Q: What are the starting sequences?

A: The target is a 5'-deoxynucleotidase: MDEGILEWLHLKNVARAGWVRAGVESPESVAAHSWGMSLLALHLCPQHLDLAKVLSLCLVHDLPEVRVGDLTPHDDCSTKAQDERKAMEELAPQWLSLFDEYEASSTPEAEFVKQLDKLDMGLQAKVYQQEQGIDLDEFISSAKKRISESKLSSFLE

The starting design is a 64-residue minibinder: QLPRTPEAFFEYMRIQSYLLFELLKDPSPEAKAEYRALSKQYMADFRAYKALGFISDEDEDDFF

Backbone model:
Amino acid sequence: MDEGILEWLHLKNVARAGWVRAGVESPESVAAHSWGMSLLALHLCPQHLDLAKVLSLCLVHDLPEVRVGDLTPHDDCSTKAQDERKAMEELAPQWLSLFDEYEASSTPEAEFVKQLDKLDMGLQAKVYQQEQGIDLDEFISSAKKRISESKLSSFLE
Amino acid sequence: QLPRTPEAFFEYMRIQSYLLFELLKDPSPEAKAEYRALSKQYMADFRAYKALGFISDEDEDDFF
């Protein structure tokens, strides 16, 4: 059995930390979040962006969370970033350049995916708020604040 | 003891986040009740300390 592939697929079992901390029942996995971003990308990607790259960024950007997890903001940001990059290099070196592109927001595709990350979060927060009655206004407001593309932020209104 | 500095607040919240994840592993009704209580307190503390100015806009995203 390929241990590396099984480790990647464990992302399906890693809960999104924001939902856990907010008390959401049965919170989505990091993998479900990445799938949600990929679906939004398929629907919303501008014609001038490379859709294959956009989809690839959606799929791999959080892969290090299978090892490092979604830790609190008190972790040393430089140490956290180094730990995540080291994990990515060990997990999937063939995709390290995609990970670096996303983290640096170095291309229009990466900038777009950064906004999809927030859009998926904001939409999911609306779903949880409606279904579970939990006040998640801070998640929705944070998503709106971080989305500069009005076409995308309009989905949160 | 309530945190009095941003550094103490962030450390306090890190510990609470860890405890929430540990409670999530326990399916017992008692752990579920404690999880609900602690997560409610976590968000109340986040809101209170954000209002006091302990959380910069840059740091805020790390809570989500």

All structures and binding effects here are computed estimates that only experiments could confirm.

Q: How does the design sit?

A: Its first helix lies against target A17, V20, R21 and the T72–H74 stretch. Its second runs from target V20–V24 to D135 and E138. Its acidic third helix faces target K145 and R146, and its last residue, F64, rests near target F139.

Q: Binder R14 packs on target T72, while Y35 packs on target V20 and G23 and hydrogen-bonds to the backbone of V20 and V24. Is R14E/Y35L replacing them, R14→E/Y35→L, a worse binder than the parent, the best design so far?

A: No, it is predicted to bind about the same, so the parent stays. E14 packs on target P73 and H74 and bonds to the H74 backbone, while L35 loses steady contact. The changes may offset each other.

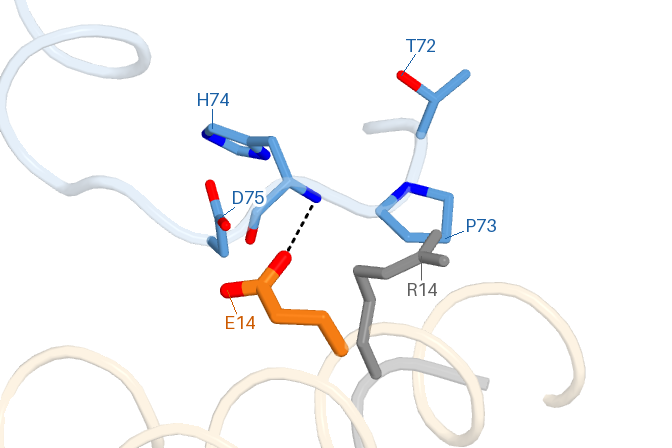
R14→E beside target T72, P73 and H74, with the old side chain gray, the new one orange and target residues blue. In every panel, a dashed line is a polar contact in that particular model; some don't hold up in repeat predictions, and the text doesn't count them.

Q: Binder E7 has no steady contact. R47 forms salt bridges with target D135 and E138, bonds to the D135 backbone and packs on E138. Is E7→K/R47→Q an upgrade?

A: No, it is a large predicted downgrade. K7 makes no steady contact either, Q47 only hydrogen-bonds to target E138, and binder F46 slips off E138. Lost packing there may matter, but neither replacement can be blamed alone.

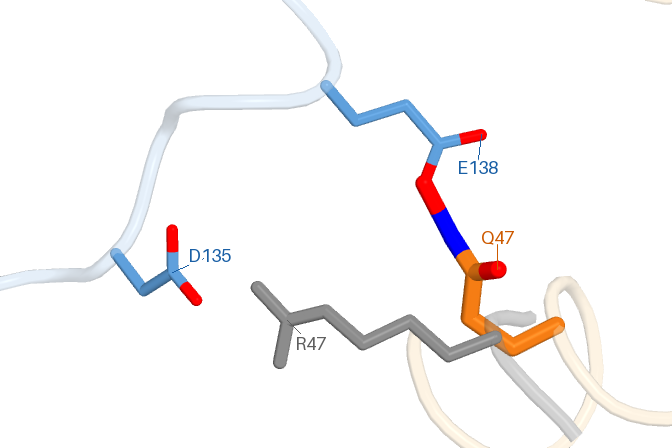
R47→Q beside target D135 and E138.

Q: Is R14→Y, at the residue resting on target T72, an improvement?

A: No, it is predicted to be on par. The ring keeps T72 and adds target P73, to no evident benefit.

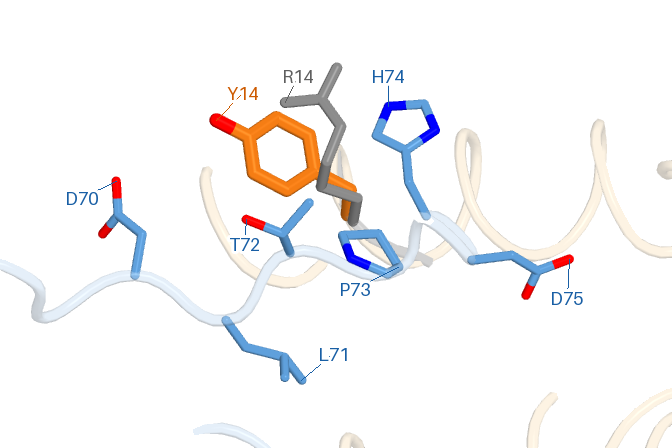
R14→Y beside target T72, P73 and H74.

Q: Binder E11 grazes target H74. Does E11→G make a worse binder?

A: No, modelled binding is about the same. Glycine gives up that contact, which probably contributes little.

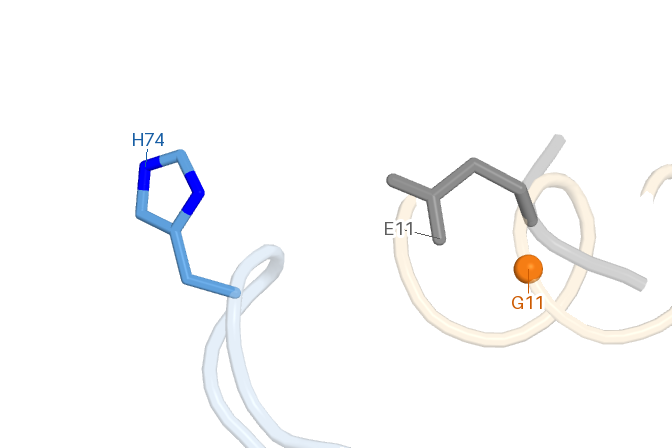
E11→G beside target H74.

Q: Binder S39 lightly brushes target V20–G23, and F46 packs on target E138. Is S39→E/F46→L an upgrade?

A: No, it is a steep predicted downgrade, and the binder sits differently. E39 forms a salt bridge with target R21 and packs on R21 and L71, while L46 has no steady partner. Crowding at 39 or losing the ring at 46 could be responsible.

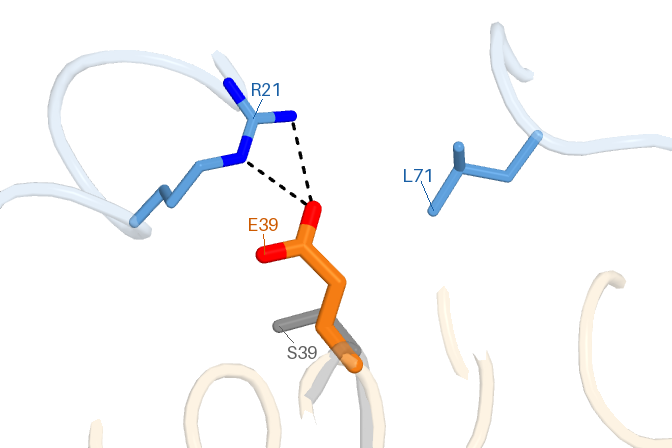
S39→E beside target R21 and L71, with the old binder laid onto the new pose.

Q: Binder F64 packs on target M121, E138, F139 and S142. Is F64→L an improvement?

A: Yes, a predicted improvement, and it becomes the parent. L64 keeps only target E138 and F139. Nearby, binder D61 gains a salt bridge with target K118, and E60 takes over its hydrogen bond to target S142. The smaller hydrophobic side chain may let the acidic helix settle better.

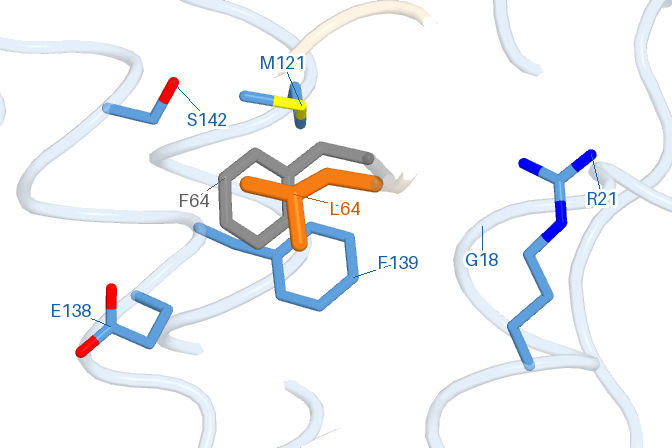
F64→L beside target M121, E138, F139 and S142.

Q: Binder Y35 lies on target V20 and G23 and bonds to the V20 backbone. Does Y35→W make a worse binder?

A: No, it is predicted to bind better and is carried forward. W35 keeps those contacts and extends to target V24 and E25, while binder K32 gains a salt bridge with E25. The broader ring probably covers this loop more fully.

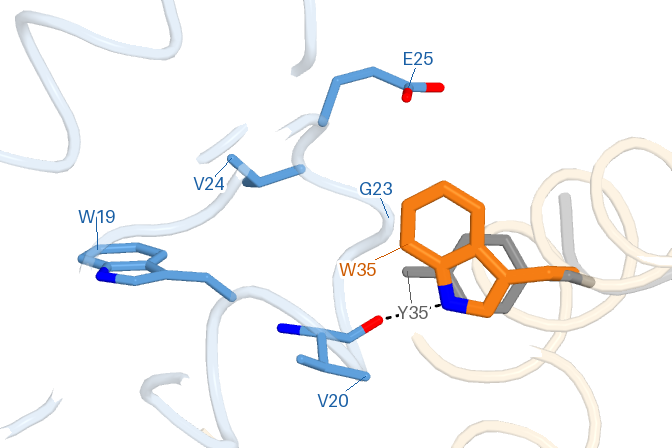
Y35→W beside target V20, G23, V24 and E25.

Q: Binder L24 packs on target V20, and R47 packs on target E138 and pairs with its charge and that of D135. Is L24→I/R47→Y an upgrade?

A: No, the prediction is a sideways move. I24 still touches V20, and Y47 packs on E138 without the salt bridges. These therefore look dispensable, perhaps provided something still lies against E138.

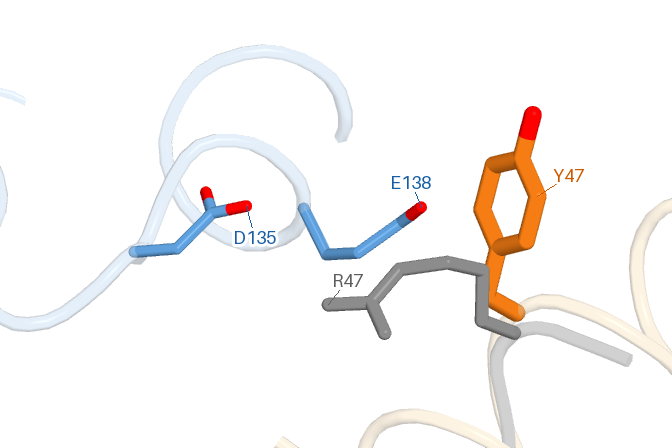
R47→Y beside target D135 and E138.

Q: Binder F21 packs on target A17 and V20, and L24 on V20. Is F21→M/L24→F an improvement?

A: Yes, it is a computed improvement and the new parent. M21 adds target R21, F24 adds target A15 and P27, and the backbones of binder F63 and L64 now hydrogen-bond to R21. A flexible chain beside a ring may fit this largely nonpolar patch better, though the credit cannot be divided.

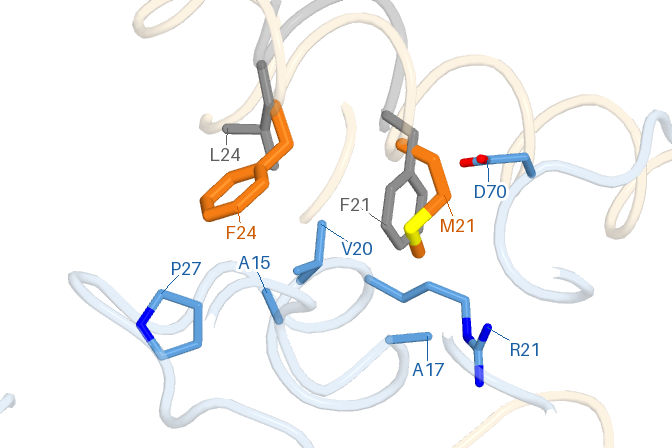
F21→M/L24→F beside target A15, A17, V20, R21 and P27.

Q: Binder L20 packs on target R21. L64 packs on target E138 and F139, its backbone bonded to R21. Is L20→Q/L64→Q a worse binder?

A: Yes, it is predicted to bind worse. Q20 adds a bond to the R21 backbone. Q64 packs on target M121 and F139 and bonds to S142 and the E138 backbone, but loses R21. The new hydrogen bonds may not repay the cost of taking polar groups out of water, at either position or both.

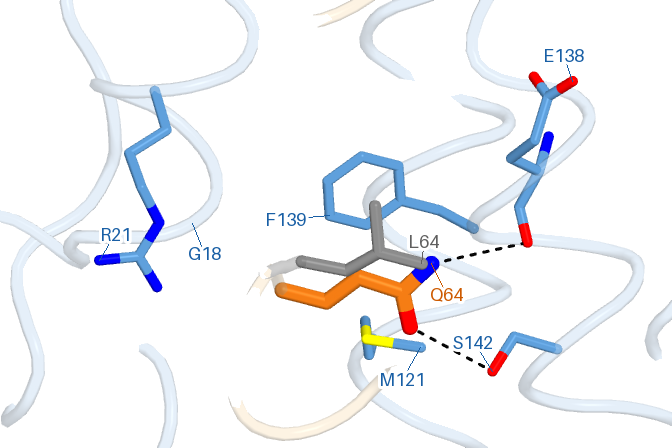
L64→Q beside target R21, M121, E138, F139 and S142.

Q: Binder D62 only skims target R21. Is D62→N an upgrade?

A: No, it is a sideways move in the prediction. N62 skims target R21 and C77, so the charge seems unimportant.

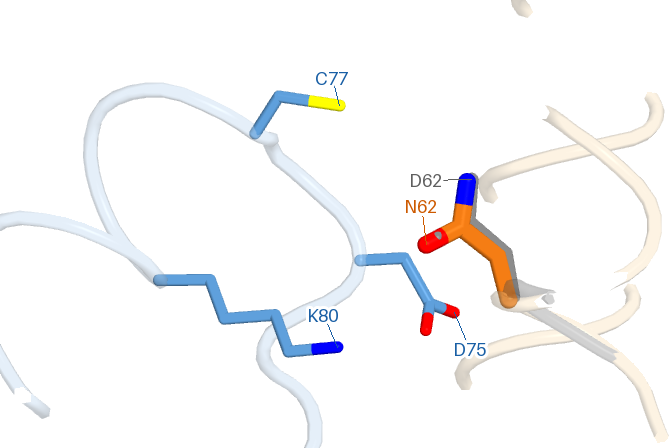
D62→N near target D75, C77 and K80.

Q: Binder I15 packs on target P73, and M43 on target A22. Is I15→Y/M43→E an improvement?

A: No, it is a predicted step backward. Y15 loses steady contact, and E43 leaves A22 and sits near the like-charged target E138. Lost hydrophobic packing and repulsion are both plausible causes.

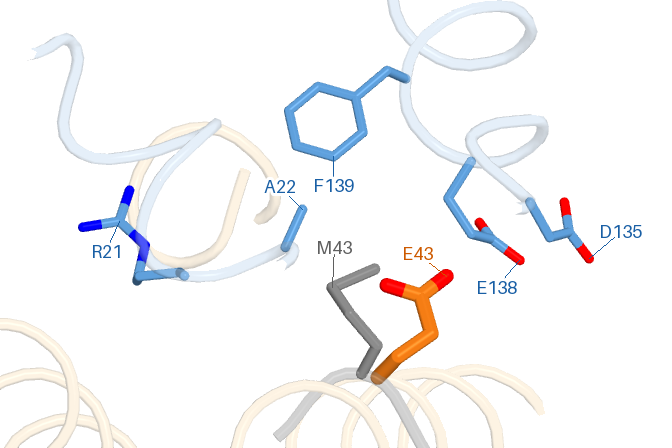
M43→E beside target A22, D135 and E138.

Q: Binder F63 bonds to target R21 through its backbone. Does F63→D make a worse binder?

A: Yes, modelled binding is worse. The bond survives, but binder E60 now lies near target E138. Another acid may unsettle this already acidic segment, though the contacts at 63 do not explain the loss.

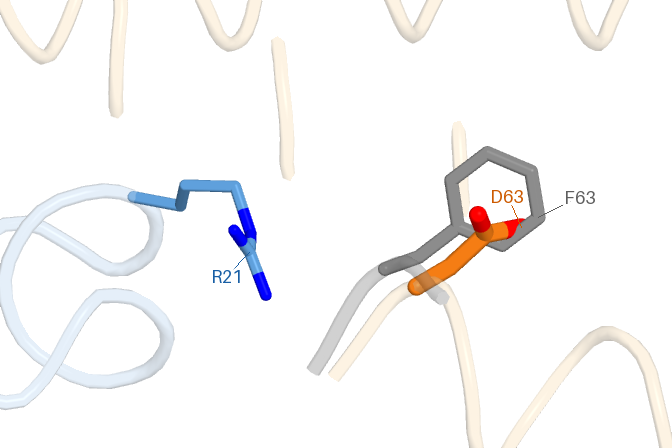
F63→D beside target R21.

Q: Binder K25 has no steady contact. Is K25→R an upgrade?

A: No, it is computed as a sideways move. Arginine reaches target L71, apparently too peripheral a contact to matter.

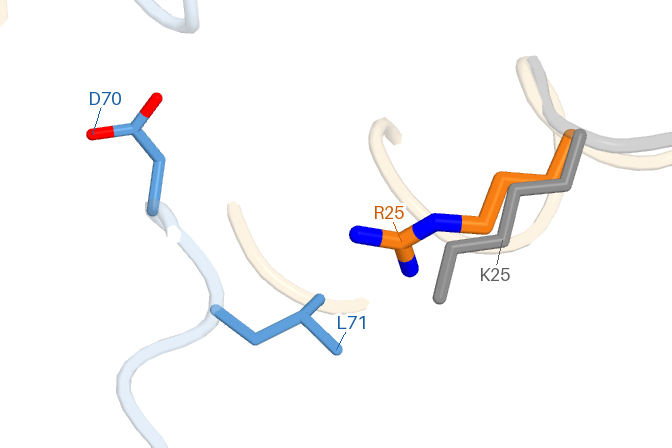
K25→R beside target D70 and L71.

Q: Binder E60 hydrogen-bonds to target S142 and forms a salt bridge with target K145. Is E60→D an improvement?

A: No, predicted binding is on par. The shorter acid keeps its bond to S142 and packs against it, but loses K145, suggesting that bridge is optional.

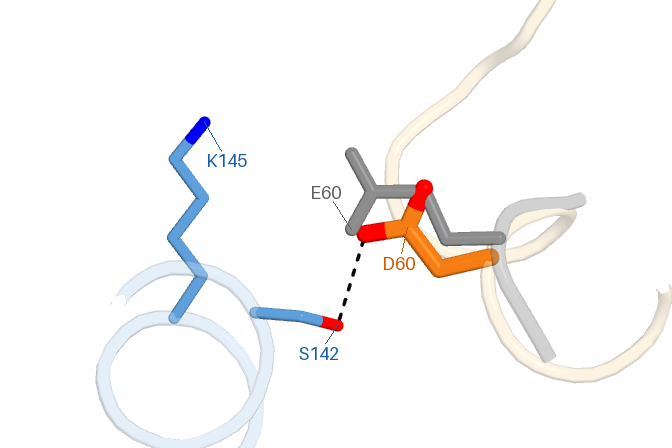
E60→D beside target S142 and K145.

Q: Binder F24 packs on target A15, V20 and P27. Is F24→H a worse binder?

A: No, it is expected to bind about the same. Histidine drops A15 but keeps V20 and P27, so a smaller, more polar ring seems adequate.

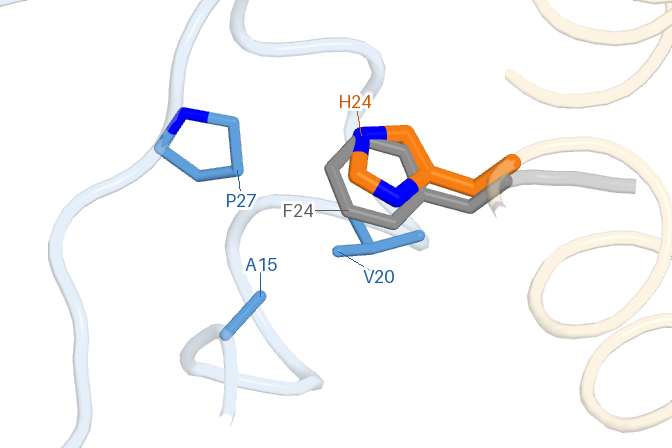
F24→H beside target A15, V20 and P27.

Q: Binder F46 rests on target E138. Is F46→Y an upgrade?

A: No, it is a predicted sideways move. The ring still rests there, and the added hydroxyl finds no steady partner on the target.

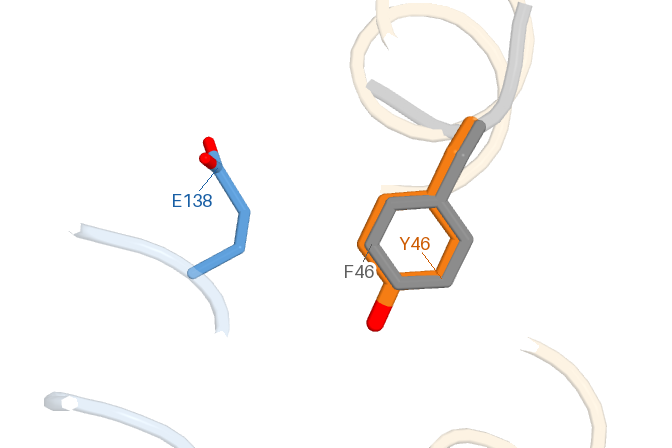
F46→Y beside target E138.

Q: Is D62→E, at the acid that skims target R21, an improvement?

A: No, it is modelled as on par. The longer acid only brushes target R21, L71 and C77, again suggesting a tolerant position.

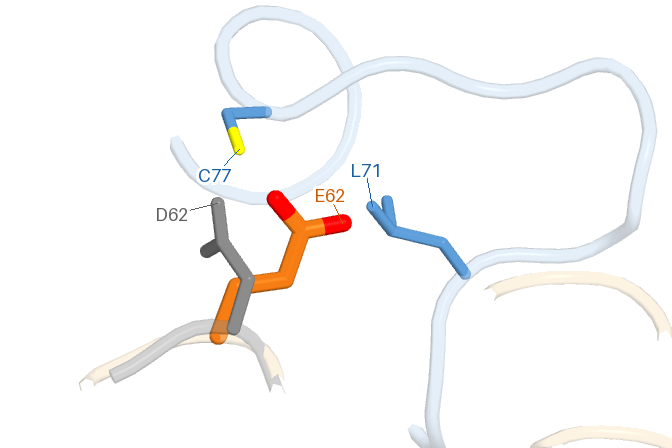
D62→E near target L71 and C77.

Q: Does F63→L, at the residue whose backbone bonds to target R21, make a worse binder?

A: No, predicted binding is about the same, and the bond remains. Since leucine serves where aspartate does not, the position may need hydrophobic character rather than a ring.

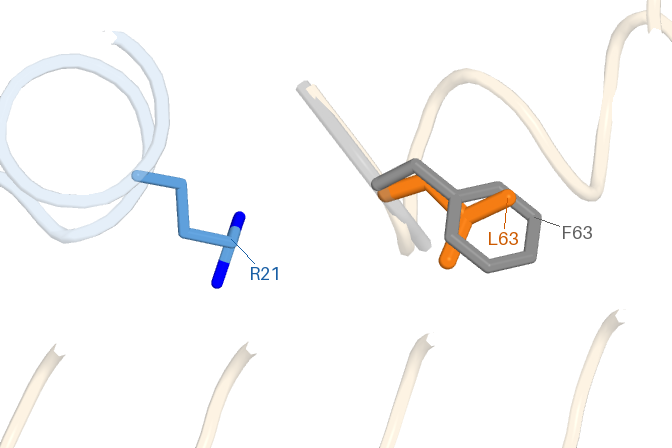
F63→L beside target R21.

Q: Which design is best overall?

A: The mutant carrying F21→M/L24→F/Y35→W/F64→L. It is predicted to bind far better than the start, and its modelled interface is a confident one.

Its sequence is: QLPRTPEAFFEYMRIQSYLLMELFKDPSPEAKAEWRALSKQYMADFRAYKALGFISDEDEDDFL

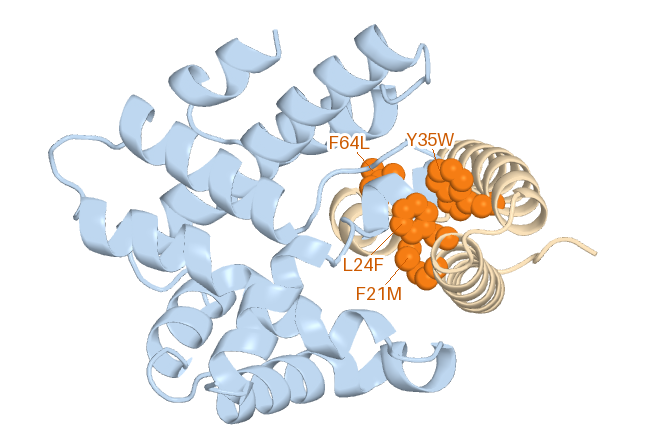
The final complex, with the target pale blue, the binder pale orange and side chains that differ from the start as orange spheres.

Q: What does this target want from a binder?

A: The predictions favor broad packing around target V20 and R21 and the loop that follows: tryptophan at binder 35, and methionine at 21 paired with phenylalanine or histidine at 24. At target E138 and F139 they favor leucine over phenylalanine at binder 64, and the better designs keep a ring at 46 and a large side chain at 47. Binder 63 does best with a hydrophobic residue, while acids at 57, 60 and 61 face target K118, K145 and R146. Binder 11, 14, 25 and 62 tolerate the replacements tried.

The predictions argue against aspartate at 63. They also disfavor E7→K/R47→Q, S39→E/F46→L, L20→Q/L64→Q and I15→Y/M43→E, though only as pairs. Across these mutants, a new hydrogen bond or salt bridge does not rescue predicted binding when it comes at the expense of well-fitted packing.